# Fitting a minibinder to a DUF2935 helical face

How can a small protein cover oily side chains that lie among charged ones? It has to bury the former without stranding the latter away from water or a partner. That is the problem on this helical face of a DUF2935 domain-containing protein from Bacillota.

Target sequence: MQFYYGEKMPLRILDEAEFWKQQEAEHTVVIKELVKNLESRYVEALNEWEKALTDTHQLVVRWIETKVRLPCKKNPELECRVNHLIRFCLHQSEQFIKLCRMIRDQSAAFQGNRTAQVVMNHIIRESEYFIGIAQTILYRC

Starting binder, 71 residues: DIIELFMEILEVLDEQDKKKKVKFIKAFKEVIKEFTKIATNKGKSRTTVRRVRRLLHRALYLALIKLLKKE

Co-folded model of the target and the binder:
Amino acid sequence: MQFYYGEKMPLRILDEAEFWKQQEAEHTVVIKELVKNLESRYVEALNEWEKALTDTHQLVVRWIETKVRLPCKKNPELECRVNHLIRFCLHQSEQFIKLCRMIRDQSAAFQGNRTAQVVMNHIIRESEYFIGIAQTILYRC
Amino acid sequence: DIIELFMEILEVLDEQDKKKKVKFIKAFKEVIKEFTKIATNKGKSRTTVRRVRRLLHRALYLALIKLLKKE
Repeated sequence: MQFYYGEKMPLRILDEAEFWKQQEAEHTVVIKELVKNLESRYVEALNEWEKALTDTHQLVVRWIETKVRLPCKKNPELECRVNHLIRFCLHQSEQFIKLCRMIRDQSAAFQGNRTAQVVMNHIIRESEYFIGIAQTILYRC
Repeated sequence: DIIELFMEILEVLDEQDKKKKVKFIKAFKEVIKEFTKIATNKGKSRTTVRRVRRLLHRALYLALIKLLKKE
């Protein structure tokens, strides 16, 4: 891939993480609203995930603000901390997808609700997109 | 793709309940109108495309939730 922006990569990936972590947090609310009578164990898990994803989003925002306020200089320690955060974001999205698939496949409330199934599949594809971006930037695969 | 999701929802609603399809389209138009007014009144930036994508996603989800909550 010829368009890797090495010196601007940490800000670019932070921008992606900021967008997608907010989206994933919103998706936890959307999932609860798609169906009636979603099993309480899934509602509770989605509530916990909403908090975790929101906290992660806020952390990403704080790192973006830190990067903007510092002089435009390369800082290896800062880049290392950003990479650590992005690895966390990637693994968090992987686990979020596992939850989404479990709900889609095992929830009786999602059974027979074609609209909810369509929306859940879209939600999963969006988190997969972020994972792909993060993997590409972190591992240069 | 937000457009693909919109069309997939329309297909499901068209098969199940054409009244819900009309309500969904109406709800989506109202939310889009409001978000477009907000975006137009604020200055443009290089992040405008990302902001528009977020607004469209939120508009679609809000319209869908409004439709589902009426039941």

The binder meets the target mainly through its first and third helices. Every structure and effect on binding described here comes from computation rather than experiment. Each mutant is made from, and compared with, the best design so far.

## Along the third helix

Are V12Y, R50V and R58Y together harmful or helpful? Harmful, the prediction says. In helix 1, V12 lies against target R114 and T115. In helix 3, R50 forms a salt bridge with target E16 and rests on F19, while R58 pairs with target E26. The mutant cannot be placed reliably, perhaps because it strips positive charge from an acidic surface.

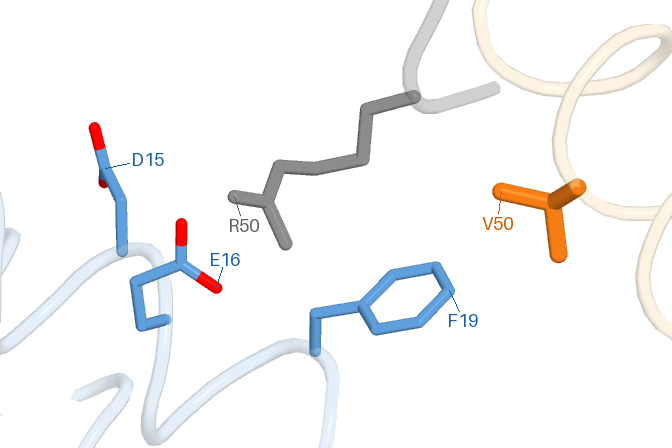
R50V laid onto the earlier pose near target D15, E16 and F19, with the old side chain gray, the new one orange and target residues blue. These views use one predicted model apiece and draw its polar contacts as dashes; some don't hold up in repeat predictions, and the text doesn't count them.

Do I9T and K69L make this a weaker binder? Yes, it is predicted to be weaker. I9 only grazes target V119, while K69, late in helix 3, pairs with target E33. Leucine cannot make that salt bridge and threonine makes helix 1 more polar, but no dependable pose emerges to show which matters.

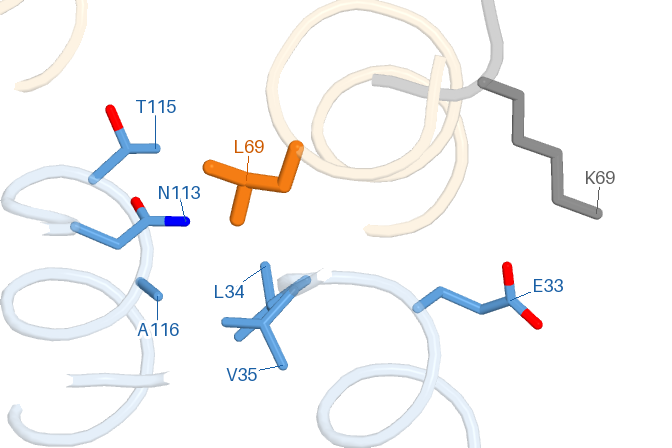
K69L laid onto the earlier pose, with target E33, L34 and their neighbours.

How does the L13F, Y61H mutant stack up against the best design so far? Behind it in computed binding. L13 just brushes target T115, whereas Y61 hydrogen-bonds to target H27 and packs against it and V30. The mutant's placement is uncertain. A smaller, more polar histidine may cover that patch poorly, or phenylalanine may crowd helix 1.

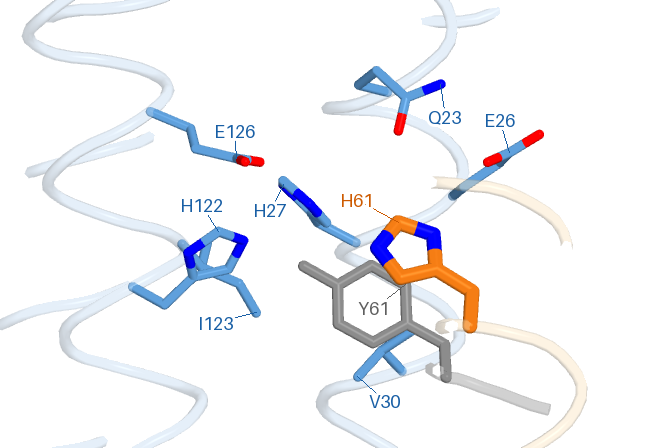
Y61H among target residues including H27, V30 and H122.

Is predicted binding up, down or flat after K69Q and E71Q? Flat. Q69 trades the salt bridge to target E33 for a hydrogen bond, and terminal Q71 loses the backbone hydrogen bond to target K36. With new contacts elsewhere possibly compensating, a charge at 69 seems dispensable. The starting design stays in place.

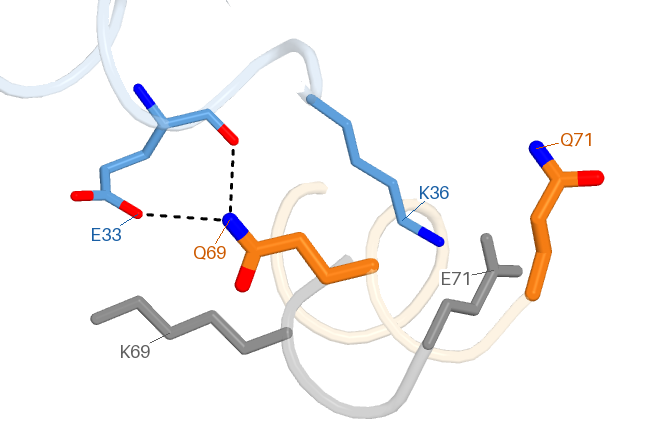
K69Q and E71Q beside target E33 and K36.

Would you expect R50W, I65T and K69L to keep, gain or lose binding? They are likely to lose it. Tryptophan cannot replace the salt bridge from R50 to target E16, and both I65 and K69 originally touch target E33. With both ends of helix 3 altered and no trustworthy pose, the cause stays open.

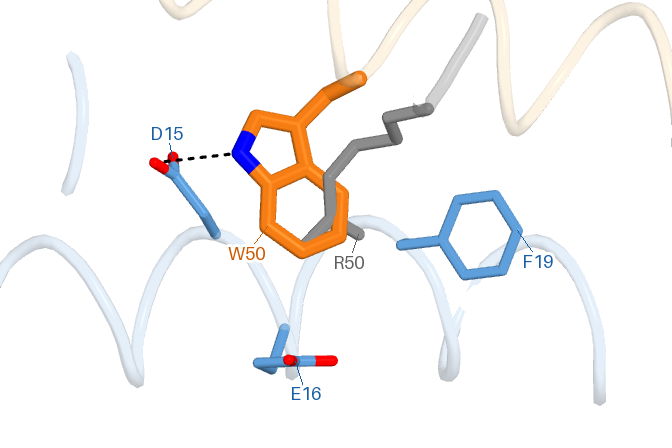
R50W near target D15, E16 and F19.

## Where the two binder helices meet the target

Are D1S, E15D and Y61F likely to harm binding? No, they are likely neutral, and are not kept. Position 1 remains at the fringe of target H122, and the shorter D15 still reaches target R114. F61 loses the hydrogen bond to target H27 but still packs on H27 and V30, suggesting that the ring matters more than the hydroxyl.

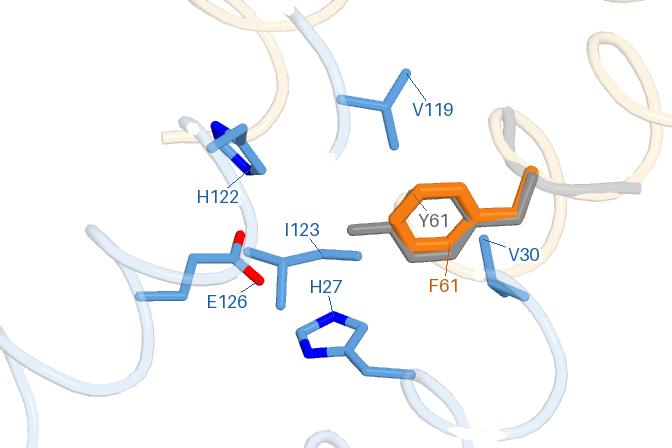
Y61F with target H27, V30, V119 and H122.

Do E8V, V12A and L64Y help or harm? They harm predicted binding. Valine removes the charge that pairs E8 with target R125, and alanine offers less surface to target R114 and T115. Tyrosine may be too bulky where L64 meets target L34 and T115. These are inferences, since the model finds no convincing pose.

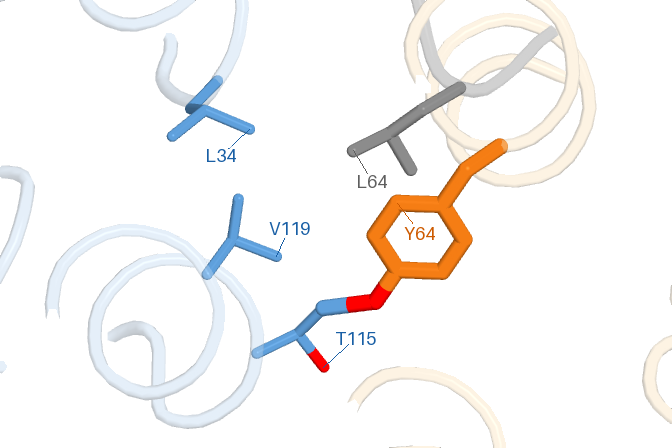
L64Y near target L34, T115 and V119.

Do L5A and R58Y weaken the binder? Yes, according to the model, which cannot settle on a pose. L5 packs against target V119 and H122, a distance alanine probably cannot span. R58Y again removes the partner of target E26, so either mutation could be responsible.

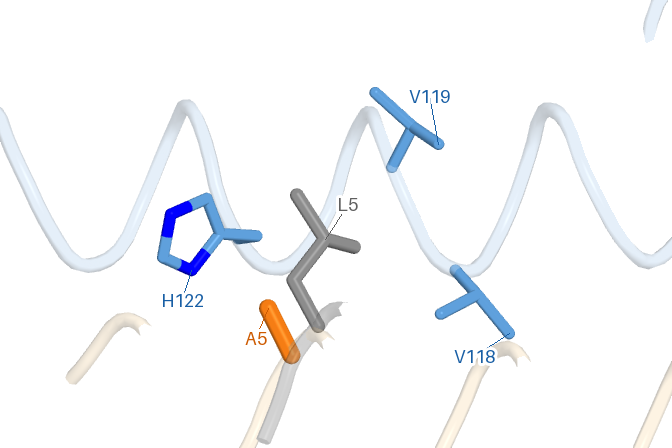
L5A near target V118, V119 and H122.

Where does the Q16E, H57E mutant stand against the best design so far? Ahead in predicted binding, so both mutations are carried forward. Binder E16 turns a glancing contact with target R114 into a salt bridge. In mid-helix 3, E57 swaps histidine's hydrogen bond to target E126 for bonds to target Q23 and H122. It sits near the like-charged E126, but binder R53 now pairs with that residue, plausibly easing the repulsion.

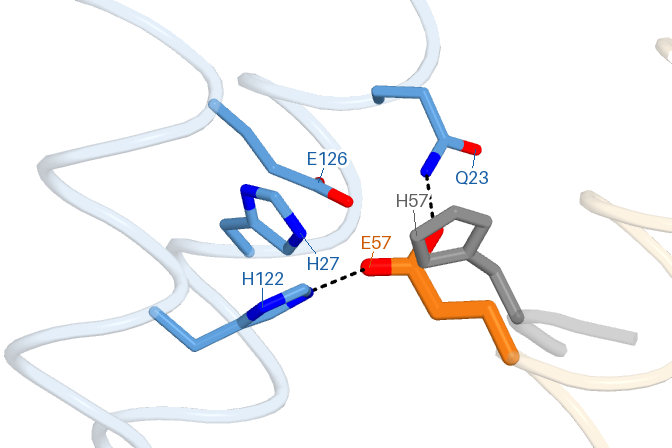
H57E among target Q23, H27, H122 and E126.

Up, down or flat after E15D and E71L? Computed binding goes down, with no reliable pose. E15 pairs with target R114, and E71 only skims target K36. Aspartate at 15 was tolerated earlier, which casts suspicion on the exposed terminal leucine, though the background has changed too.

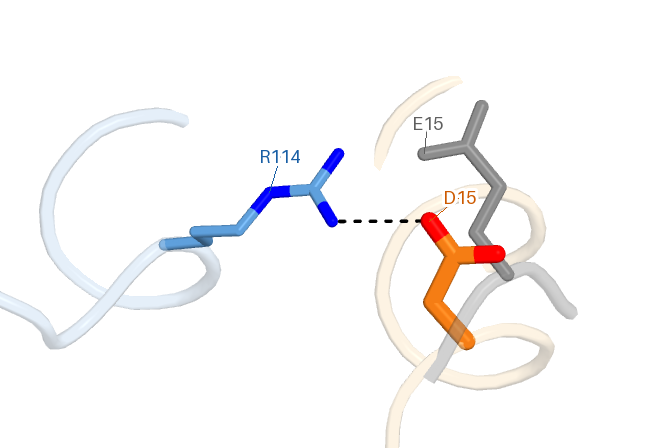
E15D beside target R114.

Should Y61F with L68Q keep, gain or lose binding? It is expected to keep it, and the best design so far stands. F61 adds packing on target V119, and Q68, late in helix 3, hydrogen-bonds to the backbone of target L34 where leucine simply packed. Salt bridges to target R114 from binder E16 and to target E33 from K69 disappear, perhaps cancelling those gains.

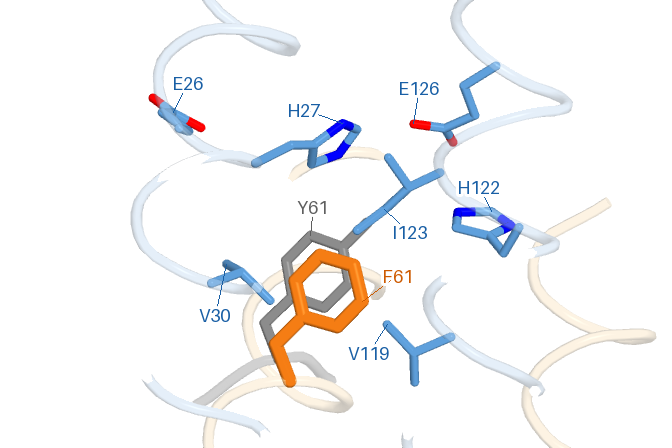
Y61F among target residues including H27, V30 and V119.

Is the combination of A39V, Y61F and L64I likely to be harmful? No, likely beneficial, and all are kept. F61 now touches target V119 and H122 as well as H27 and V30, while I64 shifts from target T115 to V119. Position 39, in helix 2, makes no lasting target contact. Closer nonpolar packing may explain the gain, but the earlier Y61F mutants were neutral, so the ring cannot claim it alone.

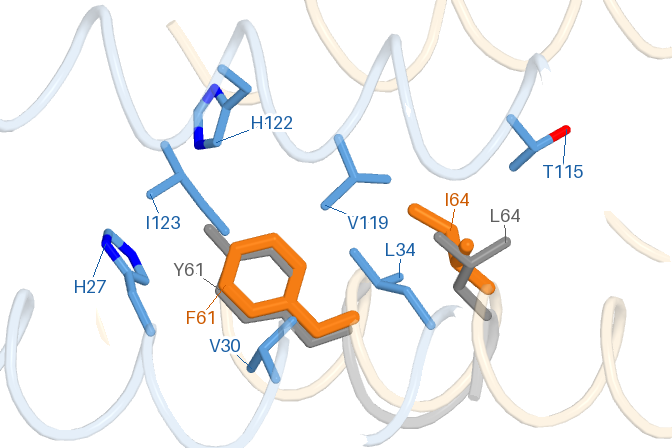
Y61F and L64I with target H27, V30, T115, V119 and H122.

## Around the rim

Are R50F and R58S harmful or helpful? Harmful, in the model. F50 still rests on target F19 but loses the salt bridge to target E16, and S58 scarcely reaches target E26. Here the pose survives, and it suggests that packing alone does not replace this pair of charges.

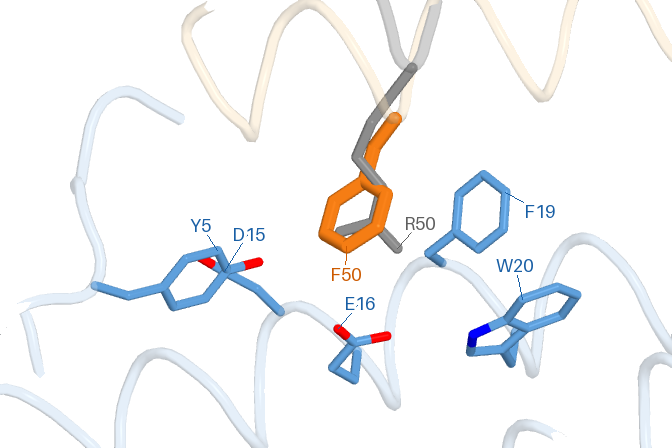
R50F near target D15, E16, F19 and W20.

Do L5K and I65V give a weaker binder? Yes, a far weaker one by prediction, with no credible pose. L5 lies against target V118, V119 and H122, where lysine would probably bury a charge. I65V also shortens the side chain touching target E33, so its share is unknown.

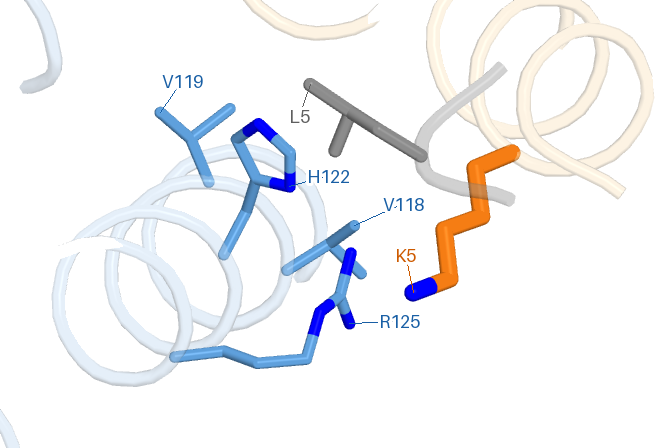
L5K near target V118, V119, H122 and R125.

How does the E4R, L68Q mutant compare with the best design so far? It is ahead in modelled binding, and both mutations stay. Q68 keeps leucine's packing on target T115 and hydrogen-bonds to target N113 and the L34 backbone, a good use of an amide. R4 packs against target R125, where glutamate hardly touched, despite their like charges. Neither mutation is tested alone.

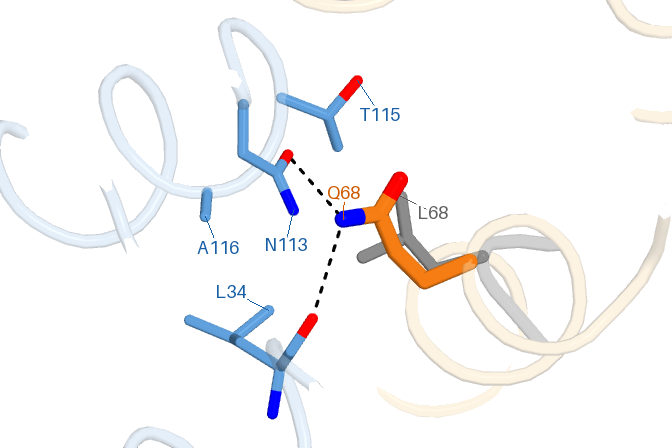
L68Q with target L34, N113, T115 and A116.

Is binding up, down or flat after F24L, T47K and R54K? Up, as computed, and all are retained. Positions 24 and 47 have no persistent target contact. K54 packs on target F19 and Q23 and keeps a hydrogen bond to Q22, but loses arginine's bonds to Q23 and the F19 backbone. The contacts do not explain this gain.

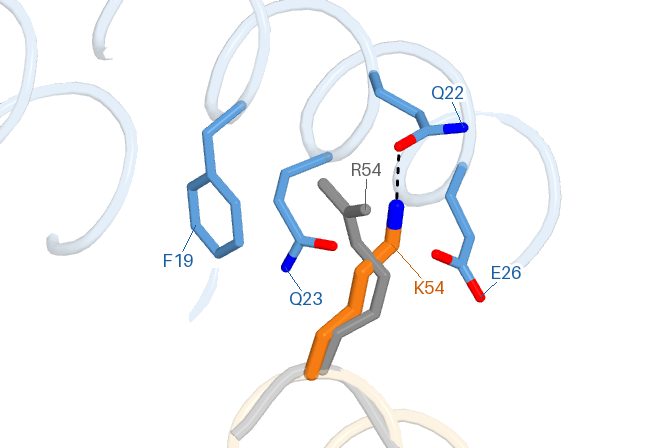
R54K near target F19, Q22, Q23 and E26.

Would you expect D1S and I9V to keep, gain or lose binding? They are likely to gain it, and are kept. S1 brushes target H122 as aspartate did, and V9 retains target T115 but gives up V118. A salt bridge appears far away, between binder E71 and target K36, although the local contacts offer no clear explanation.

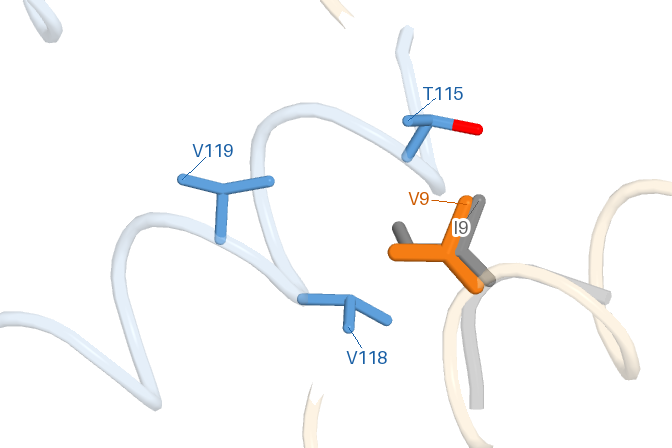
I9V beside target T115, V118 and V119.

## The whole interface

This last mutant is the best overall, with a confidently modelled interface and far better predicted binding than the start. It carries D1S, E4R, I9V, Q16E, F24L, A39V, T47K, R54K, H57E, Y61F, L64I and L68Q.

Final sequence: SIIRLFMEVLEVLDEEDKKKKVKLIKAFKEVIKEFTKIVTNKGKSRKTVRRVRKLLERALFLAIIKLQKKE

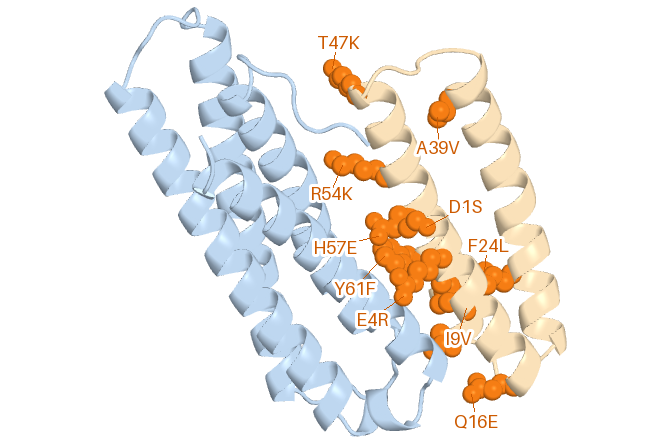
The final complex, with the target pale blue, the binder pale orange and side chains that differ from the start as orange spheres.

What does this target want? Because the mutations came in groups, the preferences are inferences. The predictions favor a nonpolar centre: binder L5, F61 and I64 around target V119, with the aromatic ring also covering target H27 and V30.

Around that centre they favor complementary charge. Acids at binder positions 8, 15 and 16 meet target R125 and R114, while arginines at 46, 50, 53 and 58 meet target D15, E16, E126 and E26. Hydrogen-bonding side chains suit position 57, near target Q23, H27 and H122, and position 68, near target N113 and the L34 backbone.

The predictions argue against shrinking or charging L5, putting histidine at 61 or tyrosine at 64, placing leucine at 69 or 71, and replacing R50 or R58 with uncharged residues.